Side-chain swaps in a nanobody designed against a DUF2190 family protein

The target was a DUF2190 family protein from Piscirickettsia, possibly a single domain of it: MILIPNGYLIPALPQPSPNLFGIAAADLSGSQNAAVSITKDGFTVTAAGKACDGILQNTPKKSEDCEIICSGAVKATAAGAITAGDYVKVASNGQLIQAAAGDTATGAALETAKAAGDLIGIHLIPNGYLILAAPSK

The starting nanobody, numbered sequentially along its chain, was: EVKLVESGGGLVQPGGSLRLSCAASGSISILNYMGWYRQTPGKQRDLVADILKNGLAIYGDSVKGRFTISRDNTKNTVYLQMNSLKPEDTAVYYCYGADSGAREYWGQGTQVTVSS

This is the structural model for those sequences.
């Protein structure tokens, strides 16, 4: 719980932005800033096109503790070019790529990625949501 | 500084409709991303709907088919048309937005109450 002078409940976002905690189900030392999902054995890299539970912040080996951000703005690794303001989906290796209508969104890009490997800010949308074209009114 | 100002909340009977609006005041540029979240007491905040500048949108499963999000980019304003309202839709609805500098903005929230 962050005290009021530290910003808790001053914004209109009363939901906390907690880290998820748990162990790595596999060697994730190469998966920093990648999308991860919880399994019965711990966290693993999120499969392409699937919803994630959050973005891995550290470099755990198998059975080590994970630090995962599960809501709000977070830096994530791009799998290729992404335009700021577009939805993103999980690509290979838990990296994010530009999404389109019909894809499952895992977030929205806050920054442009020019190439694979770029570290960009995203607004994280866990649980995955189908992207639709907006109807007229 | 950018501020999000919600309006349109209120009390409505089940089966009724409301239209929420959220304008971004003080913004020099169009926000890349705008949307609505809602929260009921004792529960976590849920995504209701989000929409991009290009009109692509997502909806929470419980509102899909009943709610419609739209935006007017010339006014930096997002709208939520809520039809076929149910008591379960009772919540504080928060406007959300983000700009190209990775800055996030939240509104103060507006109460929607659906009561028979």
């Amino acid at each position: 719980m962050i005290l009021i002078p530290n910003g808790y409940l001053i914004p209109a976002l009363p939901q906390p932005s907690p880290n998820l905690f748990g162990i790595a189900a596999a060697d994730l030392s190469g998966s920093q800033n990648a999308a991860v999902s919880i399994t019965k054995d711990g966290f693993t890299v999120t499969a392409a096109g699937k919803a994630c539970d959050g973005i891995l912040q550290n470099t755990p080996k198998k059975s080590e503790d994970c630090e995962i951000i599960c809501s709000g703005a977070v830096k994530a690794t791009a799998a290729g070019a992404i335009t700021a303001g577009d939805y993103v989906k999980v690509a290979s290796n838990g990296q994010l790529i530009q999404a389109a209508a019909g894809d499952t969104a895992t977030g929205a890009a806050l920054e442009t990625a020019k190439a694979a490997g770029d570290l960009i800010g995203i607004h994280l949308i866990p649980n995955g949501y189908l992207i639709l074209a907006a109807p007229s009114k | 500084e950018v501020k999000l100002v919600e309006s349109g909340g209120g009390l409505v009977q089940p089966g009724g409709s409301l239209r929420l609006s959220c304008a971004a005041s003080g913004s020099i540029s169009i926000l890349n991303y705008m949307g609505w979240y809602r929260q009921t007491p004792g529960k976590q905040r849920d995504l209701v709907a989000d929409i991009l500048k290009n009109g692509l949108a997502i909806y929470g499963d419980s509102v899909k088919g009943r709610f419609t999000i739209s935006r007017d980019n010339t006014k930096n304003t997002v709208y939520l048309q809520m039809n076929s309202l149910k008591p379960e839709d009772t919540a504080v609805y928060y406007c959300y937005g983000a700009d190209s500098g990775a800055r996030e903005y939240w509104g103060q929230g507006t109460q929607v109450t659906v009561s028979s």

All structures and outcomes here came from computer prediction, and none was measured in an assay.

The first mutant was L52->F + D99->T. In the binder's CDR2, L52 lay against target G85, D86 and Y87, while D99 in CDR3 grazed target L110. Predicted binding was weaker, and the starting design remained the parent, the best design so far and the basis for the next mutant. No reliable pose emerged. The phenyl ring may have been too bulky for position 52, although the two swaps were not separated.

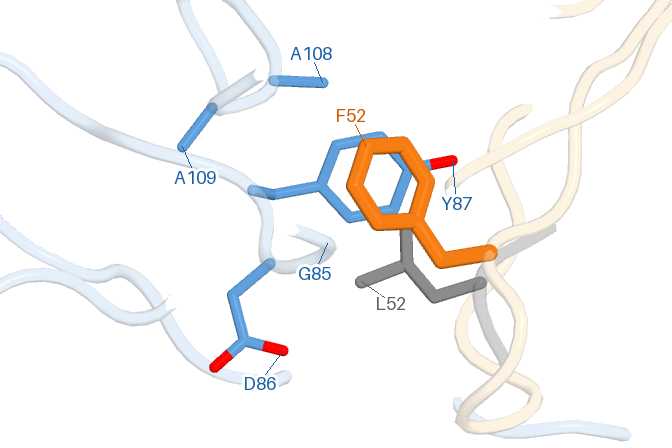
L52->F near target G85, D86 and Y87, with the old side chain in gray, the new one in orange and target residues in blue. Throughout, dashed lines are the polar contacts of just the one model drawn; the text counts only contacts that most of the models share.

I51->V shortened a CDR2 residue that only brushed target Y87. The mutant ranked about level with the parent and was not kept. Valine made marginal contact with target Y87 and A134, suggesting that the missing methyl group had contributed little.

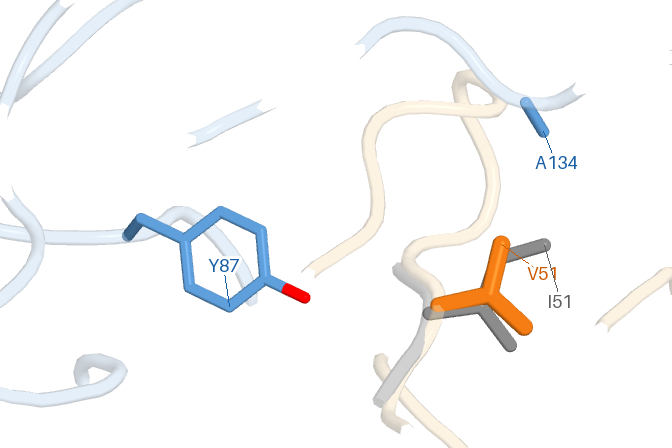
I51->V beside target Y87 and A134.

L56->N put a polar amide in place of a CDR2 leucine that rested on target Y87, A101 and I131. The swap was predicted to stabilize the complex, and this mutant became the parent. Asparagine retained only the packing against I131, and binder T68 lost its contact with target P135. These losses did not explain the gain, though a polar residue may have better suited a site near the acidic target D86.

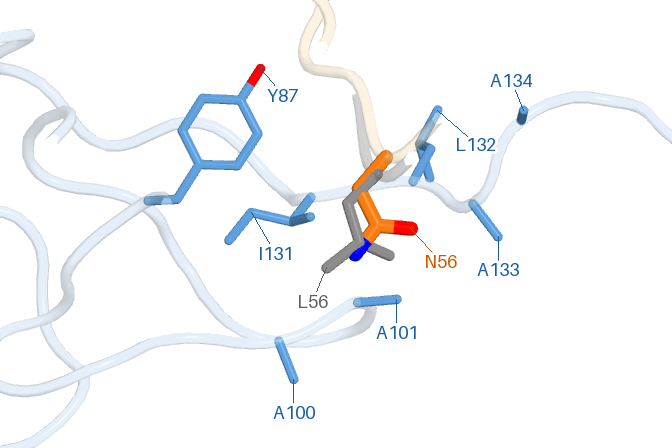
L56->N among target Y87, A101 and I131.

Next came L52->A + A102->V. Binder L52 now touched target D86 and Y87, and A102 in CDR3 touched target L110. The result was a predicted gain, and both swaps were carried forward. Each new residue kept its partners, but the pose shifted: binder K53 formed a main-chain hydrogen bond with target G85, and binder N54 a hydrogen bond to target D86. The smaller alanine plausibly let CDR2 settle closer, although valine may also have helped by offering L110 more nonpolar surface.

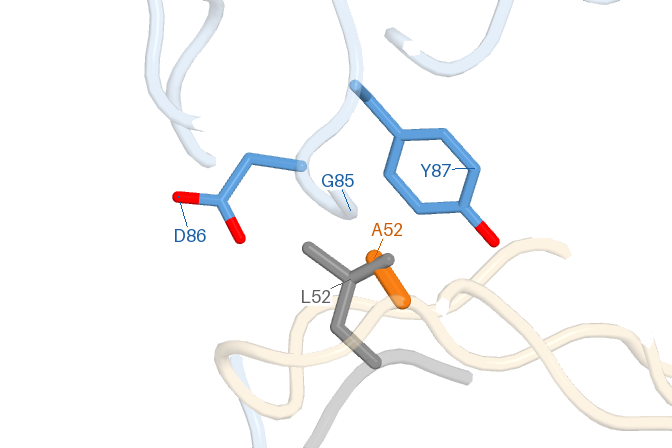
L52->A beside target G85, D86 and Y87.

Y33->S + E104->I changed two residues near target H123. In CDR1, Y33 hydrogen-bonded to that histidine and leaned on both it and target A108, whereas E104 in CDR3 scarcely reached it. The mutant ranked far worse and was dropped. It could not be placed on the target with confidence. Serine may have been too small to replace the ring's packing, or isoleucine may have been a poor substitute for a carboxylate near the histidine.

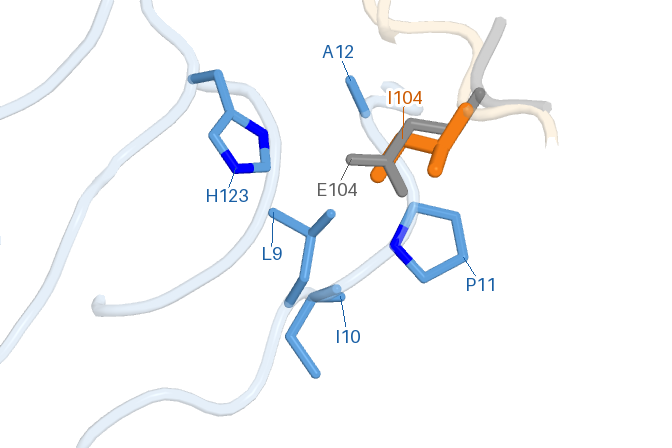
E104->I, laid onto the parent's pose, with target L9, I10, P11, A12 and H123.

In Y33->I + G55->M, the same tyrosine was replaced along with a CDR2 glycine that skimmed target A133 and A134. This mutant was expected to be a stronger binder and became the parent. In a shifted pose, I33 packed against target Y87, A108 and H123, while M55 stayed peripheral. Binder N32 also reached target A84, and binder V102 reached target E111. The tyrosine's hydrogen bond was apparently dispensable when a branched hydrocarbon covered this patch, though neither swap could be credited alone.

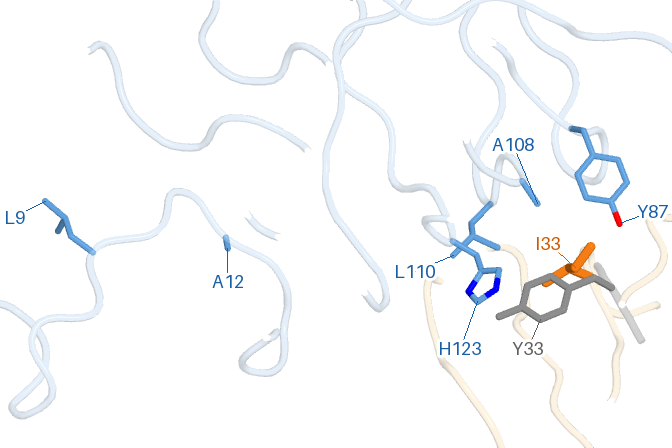
Y33->I among target Y87, A108, L110 and H123.

A52->M + S100->V altered the CDR2 alanine resting on target Y87 and a CDR3 serine at the fringe of target L110 and E111. Predicted binding was much weaker, so the parent stood. Methionine spread across target G85, D86, Y87 and A108, but binder I33 lost its packing on Y87 and A108, and binder N32 parted from target A84. The long side chain probably competed with I33 for the same surface, gaining contacts at its neighbor's expense.

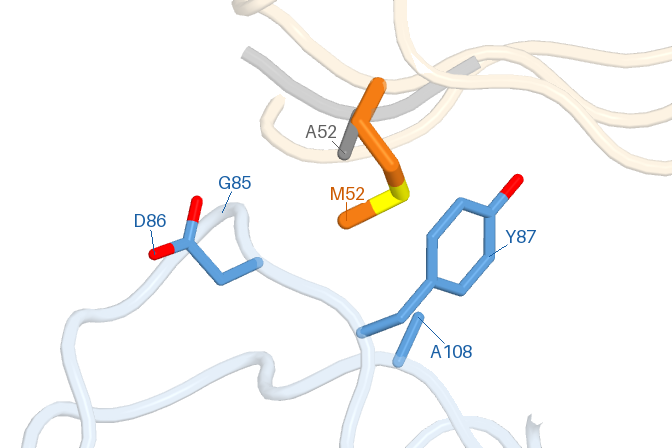
A52->M with target G85, D86, Y87 and A108.

N54->Y introduced a ring where the CDR2 asparagine lay against target D86. Predicted binding hardly changed, and asparagine was retained. Tyrosine touched target G85 as well as D86, and binder D50 gained a hydrogen bond to target H123, but binder D50 and I51 lost hydrogen bonds to target Y87. The gains and losses may have cancelled.

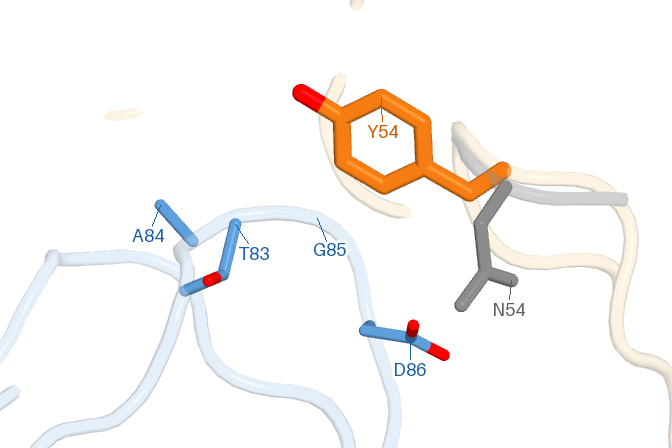
N54->Y near target A84, G85 and D86.

I58->W enlarged a CDR2 residue nestled among target Y87, I125, Y129 and I131. The swap was predicted to destabilize the complex severely and was discarded. With no dependable pose, the cause could only be inferred: a hydrophobic cluster that accommodated isoleucine probably had no room for a broad, rigid indole.

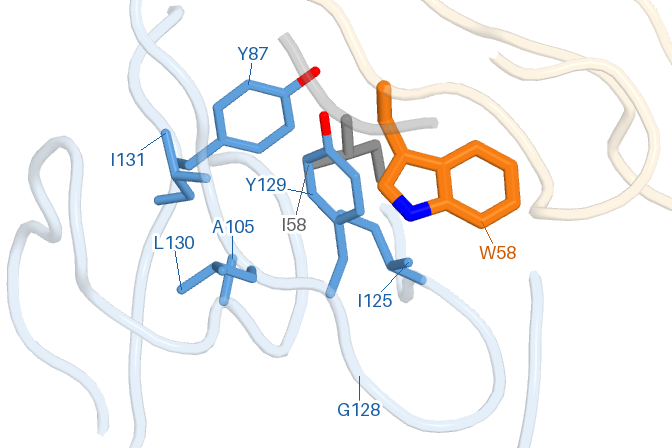
I58->W among target Y87, I125, Y129 and I131.

N56->K + A57->T changed adjacent CDR2 residues. N56 contacted target Y87 and I131, and A57 shared a backbone hydrogen bond with L132 in a target strand. The mutant ranked better and took over as parent. Lysine kept both contacts, formed a salt bridge with target D86 and hydrogen-bonded to the backbone of target A99, while threonine preserved the bond to L132. Elsewhere, binder A52 and E104 gained hydrogen bonds to target Y87 and H123, respectively. Lysine seemed the likelier contributor, since its hydrocarbon stem can cover nonpolar surface while its tip meets an acid, but it was not tested alone.

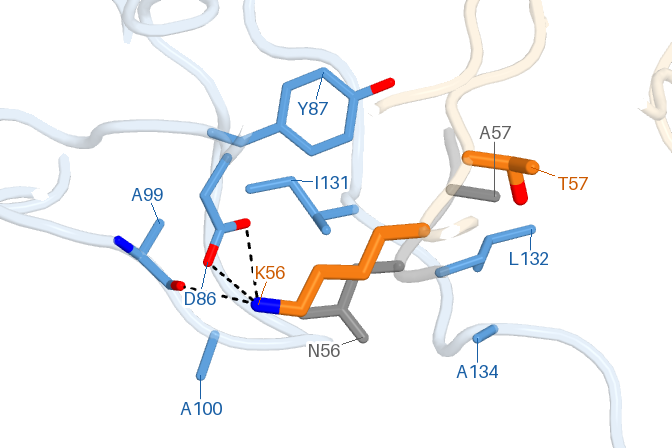
N56->K + A57->T with target D86, Y87, A99, I131 and L132.

T57->M + I58->Y replaced the threonine paired with the backbone of target L132 and the isoleucine seated among target Y87, I125, Y129 and I131. A large predicted loss followed, and neither swap was kept. The binding geometry was uncertain. Because methionine can make the same backbone bond, and tryptophan alone at 58 had also fared badly, the aromatic ring was the more probable cause.

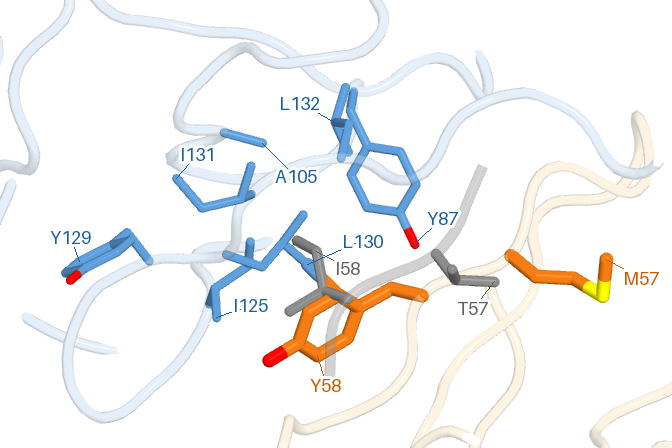
T57->M + I58->Y with target Y87, I125, Y129, I131 and L132.

N54->S + T57->Y involved two hydrogen-bonding CDR2 residues, N54 linked to target D86 and T57 to the backbone of target L132. Predicted binding was stronger, and both swaps entered the parent. Serine still bonded to D86 and added a main-chain hydrogen bond with target G85. Tyrosine kept the backbone pairing and lay over target L132 and A133. Binder K56 also reached target A100, although binder residues 50 to 52 gave up some contacts with target Y87. A closer fit of the small serine, the ring's added packing, or both could account for the gain.

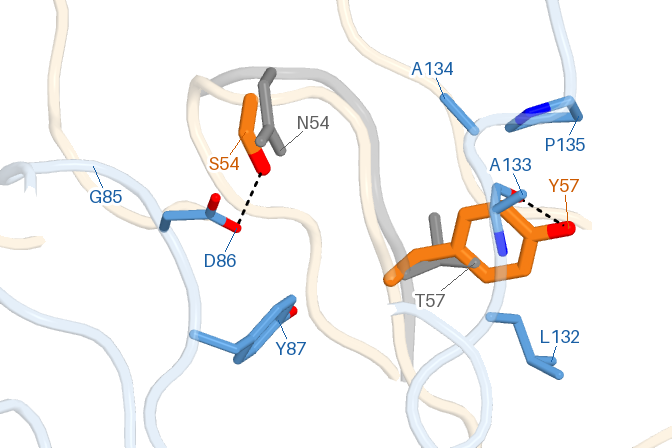
N54->S + T57->Y with target G85, D86, L132 and A133.

Y57->W enlarged the binder ring lying on target L132 and A133. The ranking was essentially unchanged, so tyrosine stayed. Tryptophan maintained the backbone bond and extended to target A134, while binder K56 lost touch with target A100. The site appeared open enough to accept a larger ring without rewarding it.

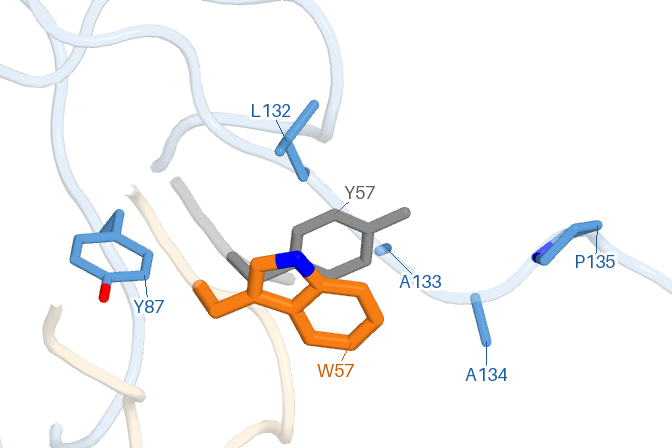
Y57->W beside target L132, A133 and A134.

K56->F + A98->M replaced the CDR2 lysine, which paired with the charge of target D86 and touched target Y87, A100 and I131, together with a CDR3 alanine on target L110. The mutant was expected to be a far weaker binder and was set aside. Phenylalanine found nonpolar partners, including target A101 and A133, but could not form the salt bridge. Methionine stayed on L110, while binder N32 lost its contacts with that residue and target A84. Losing the charge fitted the earlier preference for polar residues at 56, though crowding by methionine may also have mattered.

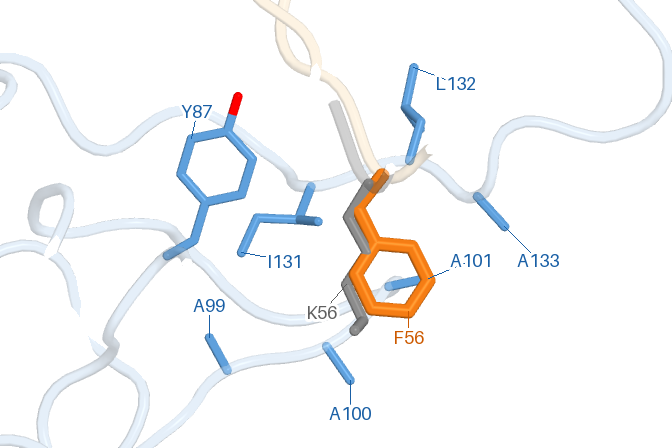
K56->F among target Y87, A100, A101, I131 and A133.

In N32->E + Y57->T, the CDR1 asparagine had touched target A84, G85 and L110 and hydrogen-bonded to the L110 backbone, and the CDR2 tyrosine had covered target L132 and A133. There was no clear predicted gain or loss, and the parent was retained. Glutamate kept the same neighbors but bonded to the G85 backbone instead. Threonine held the backbone pairing without the ring's packing, and binder residues 50 to 52 regained contacts with target Y87. Such compensation may explain why the ring at 57 was not essential.

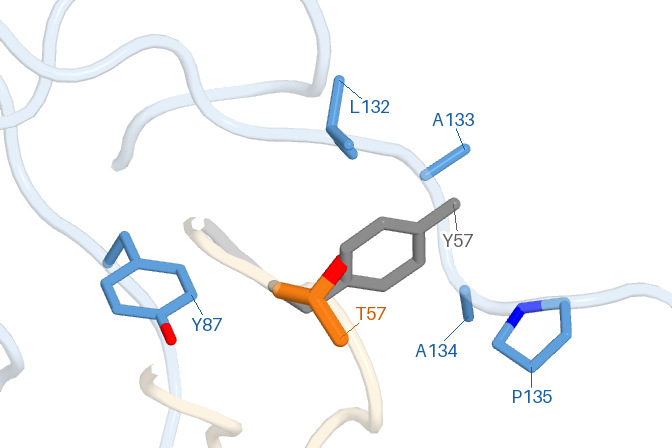
Y57->T near target Y87, L132 and A133.

The best design overall was therefore the parent established by N54->S + T57->Y. Relative to the start it carried Y33->I + L52->A + N54->S + G55->M + L56->K + A57->Y + A102->V, and it ranked far better, with a confidently predicted interface.

Its sequence was: EVKLVESGGGLVQPGGSLRLSCAASGSISILNIMGWYRQTPGKQRDLVADIAKSMKYIYGDSVKGRFTISRDNTKNTVYLQMNSLKPEDTAVYYCYGADSGVREYWGQGTQVTVSS

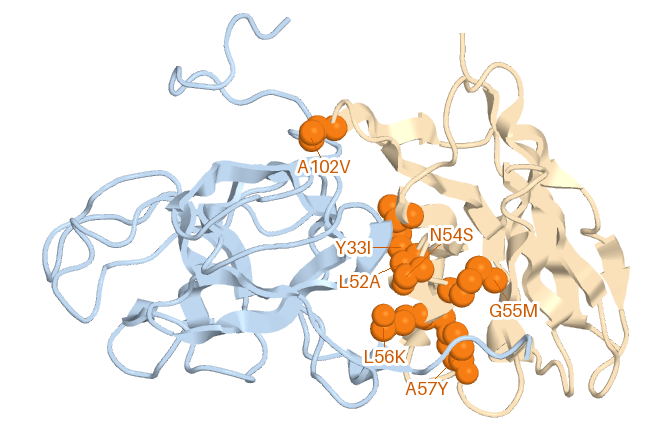
The whole final complex, with the target in pale blue, the binder in pale orange and side chains that differ from the start as orange spheres.

For this target, the predictions favored an interface carried chiefly by CDR2. They favored isoleucine at binder position 58, against target Y87, I125, Y129 and I131, and a polar residue at 56, best of all a lysine reaching target D86. Small residues, alanine at 52 and serine at 54, went with backbone hydrogen bonds to target G85. Binder position 57 paired with target L132 through its backbone and accepted side chains from threonine to tryptophan. In the other loops, the favored design set branched I33 against target Y87, A108 and H123 and placed N32, A98 and V102 around target L110, while binder Y96 and E104 hydrogen-bonded to target H123.

The predictions argued against aromatic rings at binder position 58 and bulky residues at 52. They also disfavored Y33->S + E104->I and K56->F + A98->M, although the cost within each pair remained unassigned. Overall, they favored side chains that matched the local charge and left room for their neighbors over those that simply touched more of the target.